A helical tyrosine stands at the centre of the binding site on this target, a MarR family winged helix-turn-helix transcriptional regulator from Paracoccaceae. Around it lie nonpolar helix surfaces, several arginines and a short loop. The binder is a nanobody, and residues are numbered sequentially along each chain, without an antibody numbering scheme. All structures and binding outcomes here are computed, and none has been tested by experiment.

Target sequence: MKQDTDRLGLLLHDAARAVRKRFEARTSHLGLSTAQWRLLAQLSREPRATQARLADLLDIEPISVSRLIDRMEQGGWVRREADPCDRRARLVVPTQKTLDAYAGITAIADEVYAEALQGIDPARRADLVTMLRTIATNLDVPASGECPHQTSKASR

Starting nanobody: QVQLVESGGGSVQPGGSLRLSCVVSGYTSDINIVGWFRQVPGKGLEWVSGILRKGGSTYYADSVKGRFTISQDNAKNTVYLQMNSLKPEDTAMYYCAAIIFPPDDPIPYAYWGKGTQVTVSS

The predicted pose of the binder on its target:
């Protein structure tokens, strides 16, 4: 029992790192930096946002977000549009290229997880998910995909 | 915990129409995109269409542009796929997916429905 927990932190860390590295390798053809990915993830949540709003969401300086958006517009990932509620404001919106990438990345993530779980029976996979969720709950952390305003006992 | 229930599949002749529904239940505020994928037996998943939950921007695979329309009714937590001018090539199991891009994790994940069969044959 104690020997199992002596290595638990390392095993959790190594597994998460391995999944992330494989995902990054499979998405490398998109040529997106970490900063560019973070911006696209924010646009999936708020797909019509000003530069000021994106700077705030990304927690970076206005000049840095302006340069990032310029590069992404040149790469065809985003475009600027006039705000119909304020004709002087410019909104950053994702292009079709970005929407295609969202779909492709989702498929790649699914494939990476399938690869990672190879050799593990379906029943054991369900047990793994349950055990990981239990660990998160024991440490008072909301389970992945759940709202923290609900109590952990209300988790479905 | 997010659950998706698809409905509206069935059999139609070429040129016909079907409307698929995907009822999304559970905690939905984290969902970035709801999309449709399809699969022919023995082949991989093909992305069909998606809608950004905020703002309602839509996306379509080239193979379905102009024939399919995705829409959402946020009051009912339902996403629709109107499929017109159906072709035999559209025959597949159609899956609804609720896609989340976590703010602190570059890897997205999805909740999947069980699928609804669409068959187009003369």
């Amino acid at each position: 029992m104690k020997q199992d927990t002596d290595r638990l932190g390392l095993l959790l860390h190594d597994a998460a790192r391995a999944v992330r590295k494989r995902f990054e390798a499979r998405t490398s053809h998109l040529g997106l930096s970490t900063a560019q990915w973070r911006l696209l993830a924010q646009l999936s949540r708020e797909p019509r946002a000003t530069q000021a709003r994106l700077a705030d969401l990304l927690d970076i300086e206005p000049i840095s977000v302006s340069r990032l958006i310029d590069r992404m517009e040149q790469g065809g990932w985003v475009r600027r549009e006039a705000d119909p509620c304020d004709r002087r404001a410019r909104l950053v919106v994702p292009t079709q290229k970005t929407l295609d990438a969202y779909a492709g990345i989702t498929a790649i993530a699914d494939e990476v997880y399938a690869e990672a779980l190879q050799g593990i029976d379906p029943a054991r996979r369900a047990d793994l998910v349950t055990m990981l969720r239990t660990i998160a709950t024991n440490l008072d952390v909301p389970a992945s995909g759940e709202c923290p305003h609900q109590t952990s006992k209300a988790s479905r | 915990q997010v659950q998706l229930v698809e409905s509206g599949g069935g059999s139609v002749q070429p040129g016909g129409s079907l409307r698929l529904s995907c009822v999304v239940s559970g905690y939905t505020s984290d969902i970035n995109i709801v999309g449709w994928f399809r699969q022919v037996p023995g082949k991989g998943l093909e992305w069909v269409s998606g809608i950004l939950r905020k703002g309602g921007s839509t996306y379509y695979a080239d193979s379905v542009k102009g024939r399919f329309t995705i829409s959402q009714d946020n009051a009912k937590n339902t996403v629709y796929l109107q499929m017109n001018s159906l072709k035999p090539e559209d025959t597949a199991m159609y899956y609804c997916a609720a896609i989340i891009f976590p703010p602190d994790d570059p890897i997205p994940y999805a909740y999947w429905g069980k699928g609804t069969q669409v068959t187009v044959s003369s």

In the starting model, binder Ile33 and Phe101 meet that tyrosine, target Tyr102. The nanobody's CDR2 covers target Pro47 and Leu99, while its CDR3 reaches across to target Arg20 and Phe23. This design is the first lead.

Round 1 changes phenylalanine 101 to leucine in CDR3, which is predicted to be neutral. Leucine keeps the packing against target Tyr102 and adds a backbone hydrogen bond to target Arg45. Elsewhere, binder Asp104 gains a salt bridge to target Arg38. A smaller hydrophobic side chain seems adequate in this setting, but the lead is unchanged.

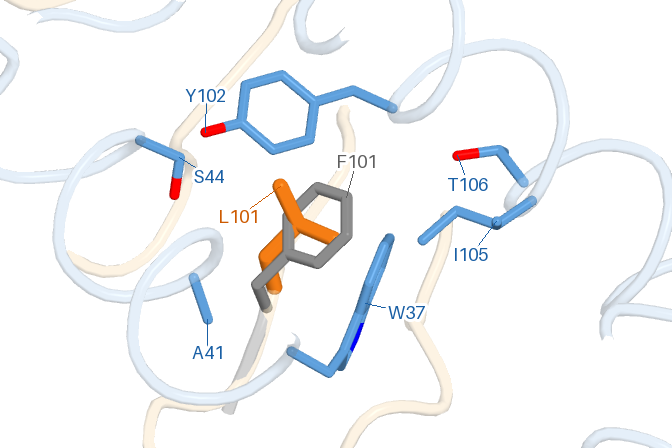
Phenylalanine 101 to leucine near target Ser44, Tyr102 and Ile105, with the old side chain in gray, the new one in orange and target residues in blue. In every panel, a dashed line is a polar contact in that particular model; a bond that most other predictions lack is treated as absent in the text.

Round 2 converts glycine 26 to arginine in CDR1, and predicted affinity holds steady. Neither residue makes a lasting contact with the target, so the added charge probably has nothing to act on. The edit is not kept.

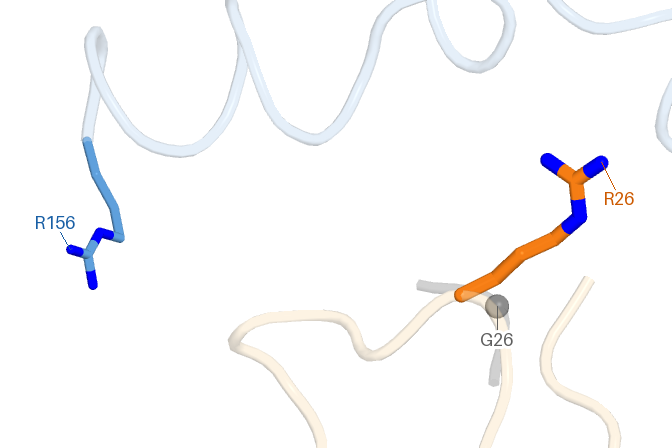
Glycine 26 to arginine, shown with target Arg156.

In round 3, isoleucine 107 to aspartate in CDR3 is predicted to be strongly deleterious. Isoleucine lies against target Val19, Arg20, Phe23 and Tyr113, whereas aspartate retains only Phe23 and forms no salt bridge with Arg20. This patch appears to want a nonpolar surface, and a carboxylate is costly to strip of water without a partner. Isoleucine stays.

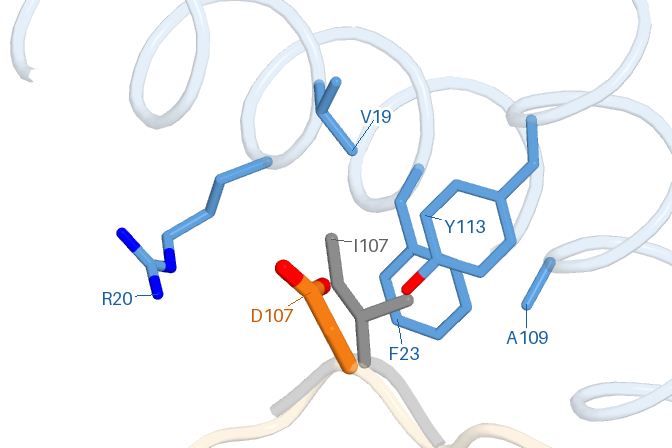
Isoleucine 107 to aspartate beside target Val19, Arg20, Phe23 and Tyr113.

Round 4 tries asparagine 32 to aspartate in CDR1, and predicted affinity falls. Asparagine hydrogen bonds to target Ser44. Aspartate rests against Ser44 and the neighbouring Arg45 but makes neither that bond nor a salt bridge. An unpaired charge may sit poorly here, and the edit is dropped.

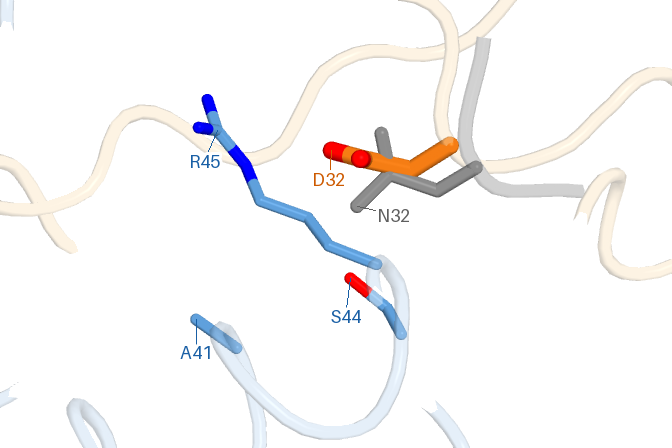
Asparagine 32 to aspartate next to target Ser44 and Arg45.

Round 5 takes asparagine 32 to serine, which is predicted to boost binding. Serine preserves the hydrogen bond and packing with target Ser44 using a shorter, uncharged side chain. Binder Phe101 now reaches Ser44 too, and binder Asp30 and Asp104 form salt bridges with target Arg45 and Arg38, respectively. The smaller residue may let the surrounding loops settle closer. This design becomes the current lead.

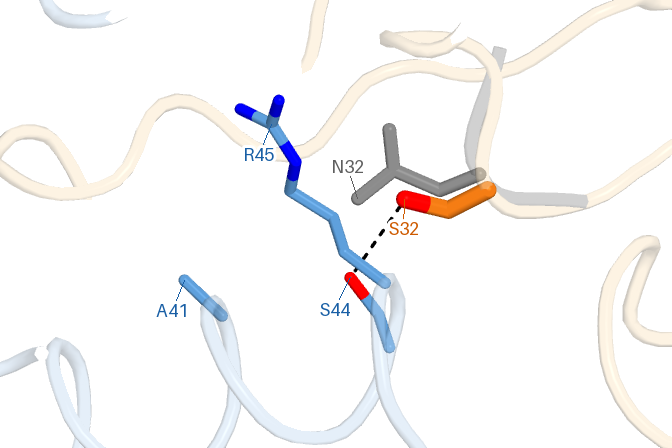
Asparagine 32 to serine with target Ala41, Ser44 and Arg45.

Round 6 applies phenylalanine 101 to leucine to the current lead, where it is predicted to diminish binding. The ring now spans target Ala41, Ser44, Tyr102 and Ile105. Leucine again makes the backbone hydrogen bond to target Arg45 but gives up Ser44 and Ile105. The contrast with round 1 suggests that the ring matters more once it is fully seated, and phenylalanine is retained.

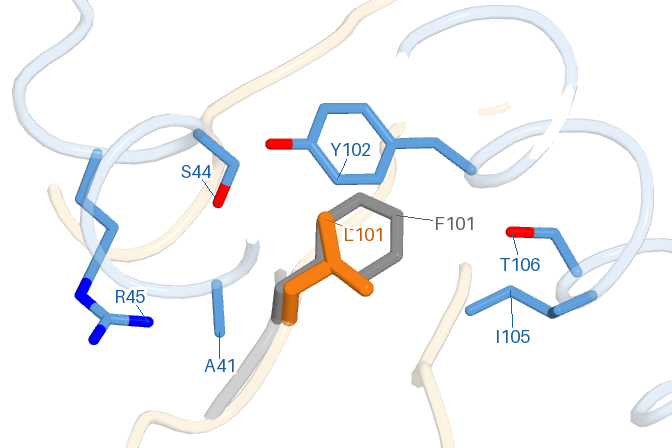
Phenylalanine 101 to leucine among target Ala41, Ser44, Arg45, Tyr102 and Ile105.

With leucine 52 to tryptophan in CDR2, the edit of round 7, predicted affinity falls sharply. Leucine fits against target Pro47 and Leu99. Tryptophan leaves Pro47 for target Ser44 and Tyr102, and although it still touches Leu99, the nanobody shifts and binder Tyr59 loses its own hold on that residue. The indole is probably too large for the space, and the lead stands.

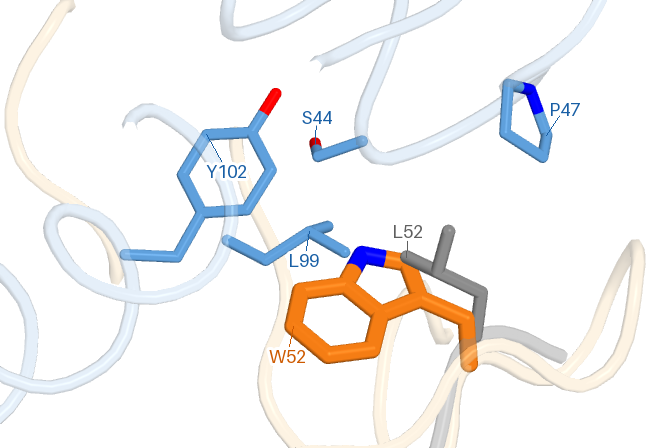
Leucine 52 to tryptophan near target Ser44, Pro47, Leu99 and Tyr102.

Round 8 combines serine 32 to proline in CDR1, serine 57 to threonine in CDR2 and proline 106 to tyrosine in CDR3, and the set is predicted to be deleterious. Binder Pro32 loses the hydrogen bond to target Ser44, and position 57 has no stable contact before or after. Where binder Pro106 meets only target Trp37, tyrosine also reaches target Phe23, Thr34 and Arg38 and hydrogen bonds to Glu24. The pose moves, however, and binder framework residues Phe37 and Leu45 lose contact with target Thr106 and Asp110. No single edit can be blamed, and none is kept.

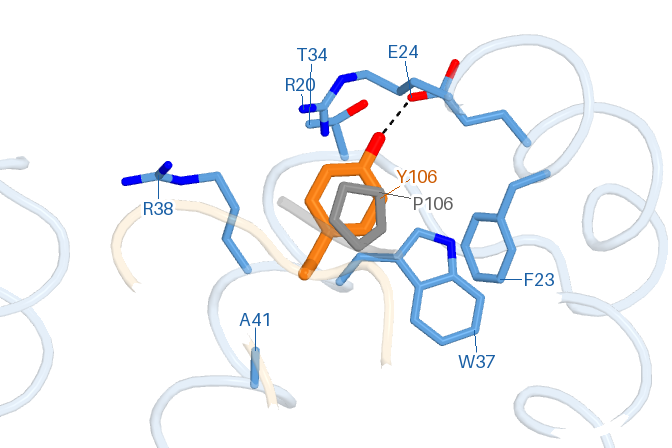
Proline 106 to tyrosine with target Phe23, Glu24, Thr34, Trp37 and Arg38.

Round 9 substitutes leucine 52 to asparagine, which is predicted to diminish binding greatly. Asparagine keeps target Pro47 and hydrogen bonds to the backbone of target Ser44, but it no longer reaches target Leu99. Binder Lys54 also slips off Pro47. Taken with round 7, this suggests that the position needs both the size and the nonpolar character of leucine, which remains.

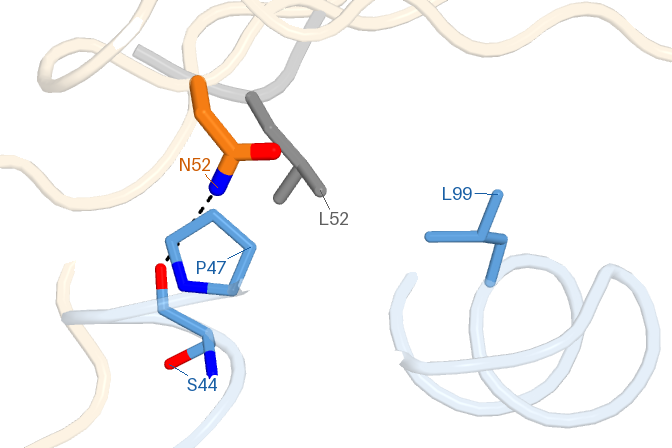
Leucine 52 to asparagine beside target Ser44, Pro47 and Leu99.

Round 10 joins leucine 52 to arginine in CDR2 with isoleucine 100 to leucine and proline 108 to leucine in CDR3, and predicted affinity drops steeply. The variant cannot be placed reliably on the target, so its contacts are unknown. In the current lead, binder Pro108 nestles against target Phe23, Ile105, Thr106 and Ala109, while binder Ile100 has no consistent partner. Replacing Leu52 or the rigid proline could each be responsible, and the set is discarded.

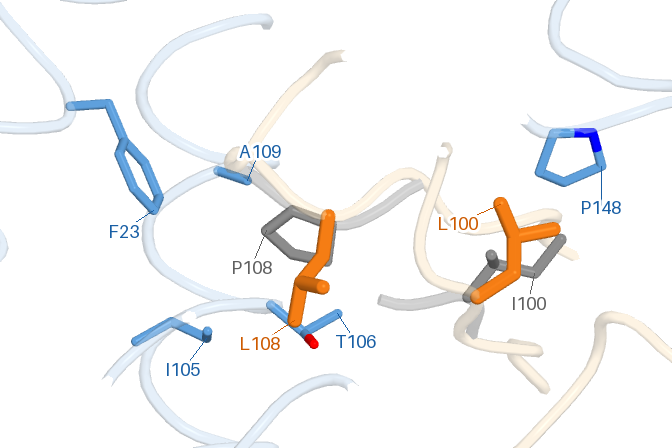
Proline 108 to leucine and isoleucine 100 to leucine, with the variant overlaid on the earlier design's pose and target Phe23, Ile105, Thr106 and Ala109 drawn.

Round 11 brings lysine 54 to arginine in CDR2 together with phenylalanine 101 to glutamine and tyrosine 109 to asparagine in CDR3, a combination predicted to be strongly deleterious. Binder Arg54 only grazes target Arg45, Glu46 and Pro47, where lysine packs on Pro47. Binder Gln101 keeps target Ala41 and Ser44 but loses Tyr102 and Ile105, and binder Asn109 gives up the tyrosine's contact with target Ser144. Loss of the ring at 101 is a plausible cause, though it is not isolated. The lead is unchanged.

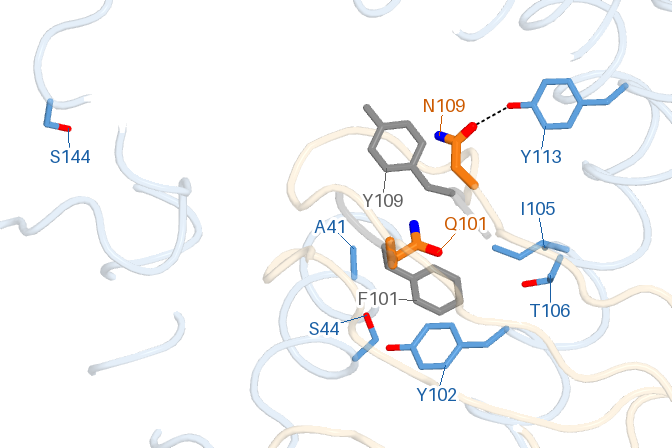
Phenylalanine 101 to glutamine and tyrosine 109 to asparagine with target Ala41, Ser44, Tyr102, Ile105 and Ser144.

In round 12, tyrosine 59 to phenylalanine in CDR2 is predicted to be beneficial. Both rings rest on target Leu99, and the salt bridge from binder Asp30 to target Arg45 disappears, so the contacts do not explain the gain. Shedding a hydroxyl beside a nonpolar residue may help. This design becomes the current lead.

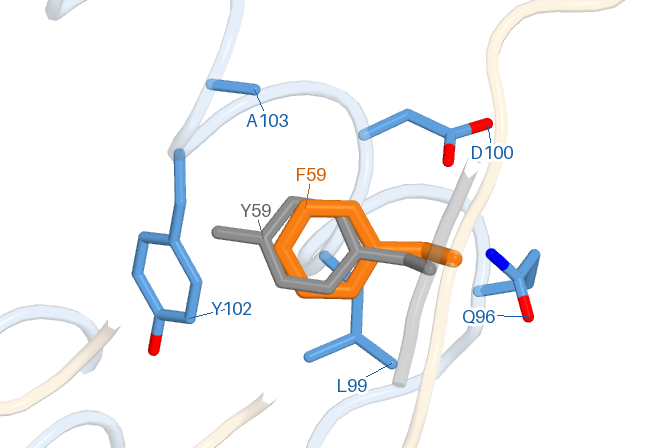
Tyrosine 59 to phenylalanine near target Gln96, Leu99 and Ala103.

Round 13 groups lysine 54 to arginine and serine 57 to threonine in CDR2 with tyrosine 109 to glutamine in CDR3, and predicted affinity rises. Binder Arg54 keeps the lysine's packing on target Pro47 and adds a salt bridge to target Glu46. Binder Thr57, like serine, just brushes target Leu99. Binder Gln109 lightly touches target Tyr113, whereas the tyrosine it replaces has no stable contact in this lead. The salt bridge is the most visible change, but credit cannot be assigned within the group. All three edits are carried forward.

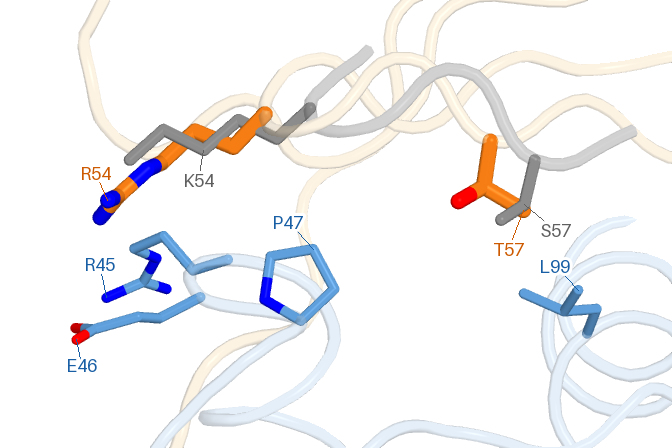
Lysine 54 to arginine and serine 57 to threonine with target Glu46, Pro47 and Leu99.

Round 14 changes aspartate 105 to tyrosine in CDR3 and is predicted to be neutral. The salt bridge to target Arg20 gives way to a glancing contact with target Tyr113, and binder Ile107 trades target Arg20 for Val19. The ion pair seems dispensable, perhaps because water competes for both charges. Aspartate stays in the lead.

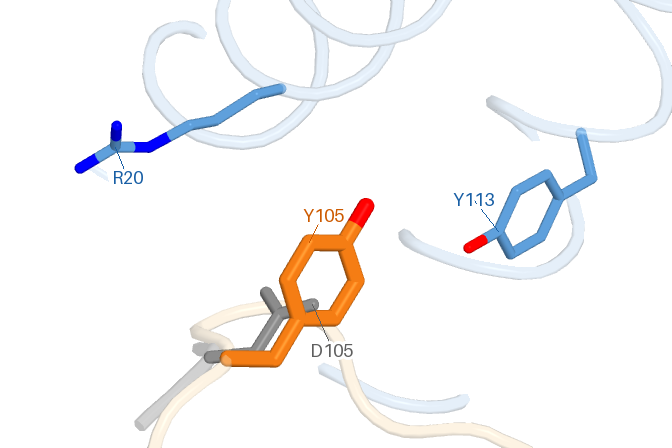
Aspartate 105 to tyrosine with target Arg20 and Tyr113.

Round 15 turns arginine 54 to glutamine, leaving predicted affinity essentially unchanged. Glutamine loses the salt bridge to target Glu46 but still lies against target Pro47. The bridge alone is therefore unlikely to explain round 13, and a long side chain covering the proline may be enough. Arginine is retained.

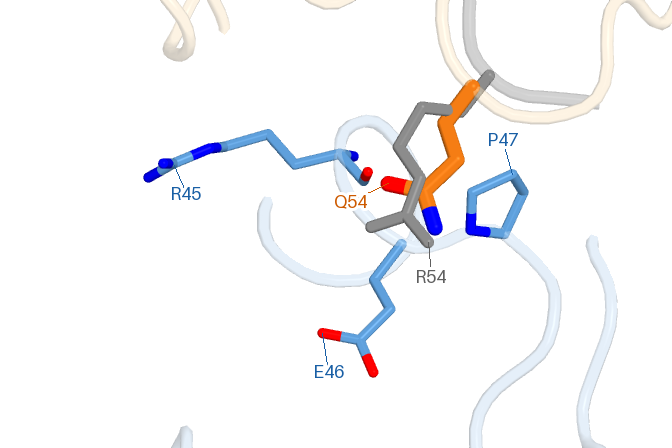
Arginine 54 to glutamine beside target Arg45, Glu46 and Pro47.

In round 16, proline 106 to phenylalanine in CDR3 is predicted to diminish binding. Proline only skims target Arg20, Phe23, Trp37 and Ile105, while phenylalanine presses on Arg20, Phe23, Glu24 and Trp37. Yet binder Asp104 loses its salt bridge to target Arg38, and binder Phe37 leaves target Ala107. As with tyrosine in round 8, local gains accompany losses elsewhere, so proline may serve mainly to shape the loop. It is kept.

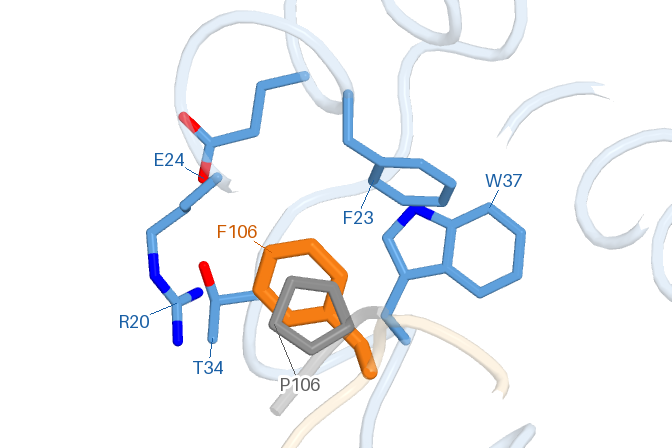
Proline 106 to phenylalanine among target Arg20, Phe23, Glu24 and Trp37.

Round 17 combines serine 32 to alanine and isoleucine 33 to methionine in CDR1 with phenylalanine 59 to glycine in CDR2, and the set is predicted to be neutral. Binder Ala32 packs against target Ser44 and Arg45 without the hydrogen bond, and Met33 maintains the contact with target Tyr102. Binder Gly59 makes only faint contact with target Gln96 and Leu99, and binder Leu52 moves from Leu99 to Tyr102. New framework contacts, from binder Phe37 to target Ala103 and binder Trp47 to target Asp100, may offset the losses. The lead is not replaced.

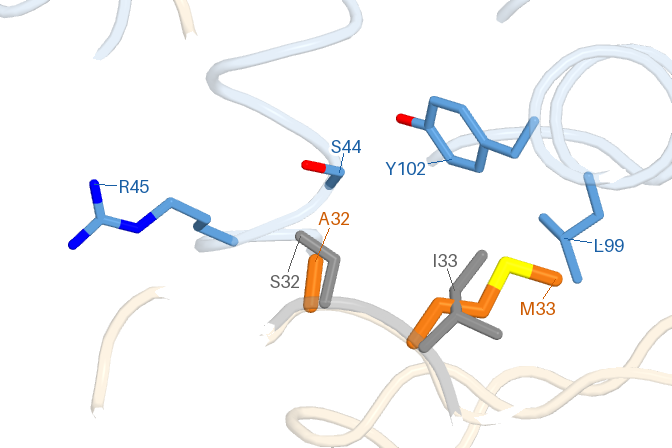
Serine 32 to alanine and isoleucine 33 to methionine with target Ser44, Arg45 and Tyr102.

The best design overall is the lead from round 13. It carries asparagine 32 to serine, lysine 54 to arginine, serine 57 to threonine, tyrosine 59 to phenylalanine and tyrosine 109 to glutamine. Its interface is modelled with confidence, and its predicted affinity is far above that of the starting nanobody.

Final nanobody: QVQLVESGGGSVQPGGSLRLSCVVSGYTSDISIVGWFRQVPGKGLEWVSGILRRGGTTFYADSVKGRFTISQDNAKNTVYLQMNSLKPEDTAMYYCAAIIFPPDDPIPQAYWGKGTQVTVSS

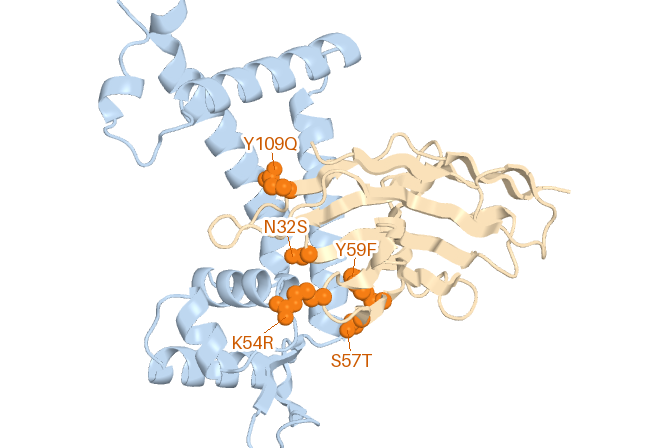
The whole final complex, with the target in pale blue, the binder in pale orange and side chains that differ from the start as orange spheres.

Against this target, the predictions favor well-fitted nonpolar side chains at the core of the interface. These are binder Leu52 against target Pro47 and Leu99, binder Phe101 against target Tyr102 and Ile105, and binder Ile107 against target Phe23 and Arg20. Binder Pro108 and the framework residues Phe37, Leu45, Trp47 and Trp112 add packing, largely along the target helix from Ala103 to Asp110, though none is tested alone.

The predictions also favor a small, uncharged residue at binder position 32, preferably serine, along with phenylalanine over tyrosine at 59 and proline at 106. The salt bridges from binder positions 54 and 105 can each be given up at little predicted cost. The changes to avoid are aspartate at 32 or 107, a bulkier or polar residue at 52, loss of the seated ring at 101, and an aromatic at 106, whose extra contacts come with a weaker predicted interface overall.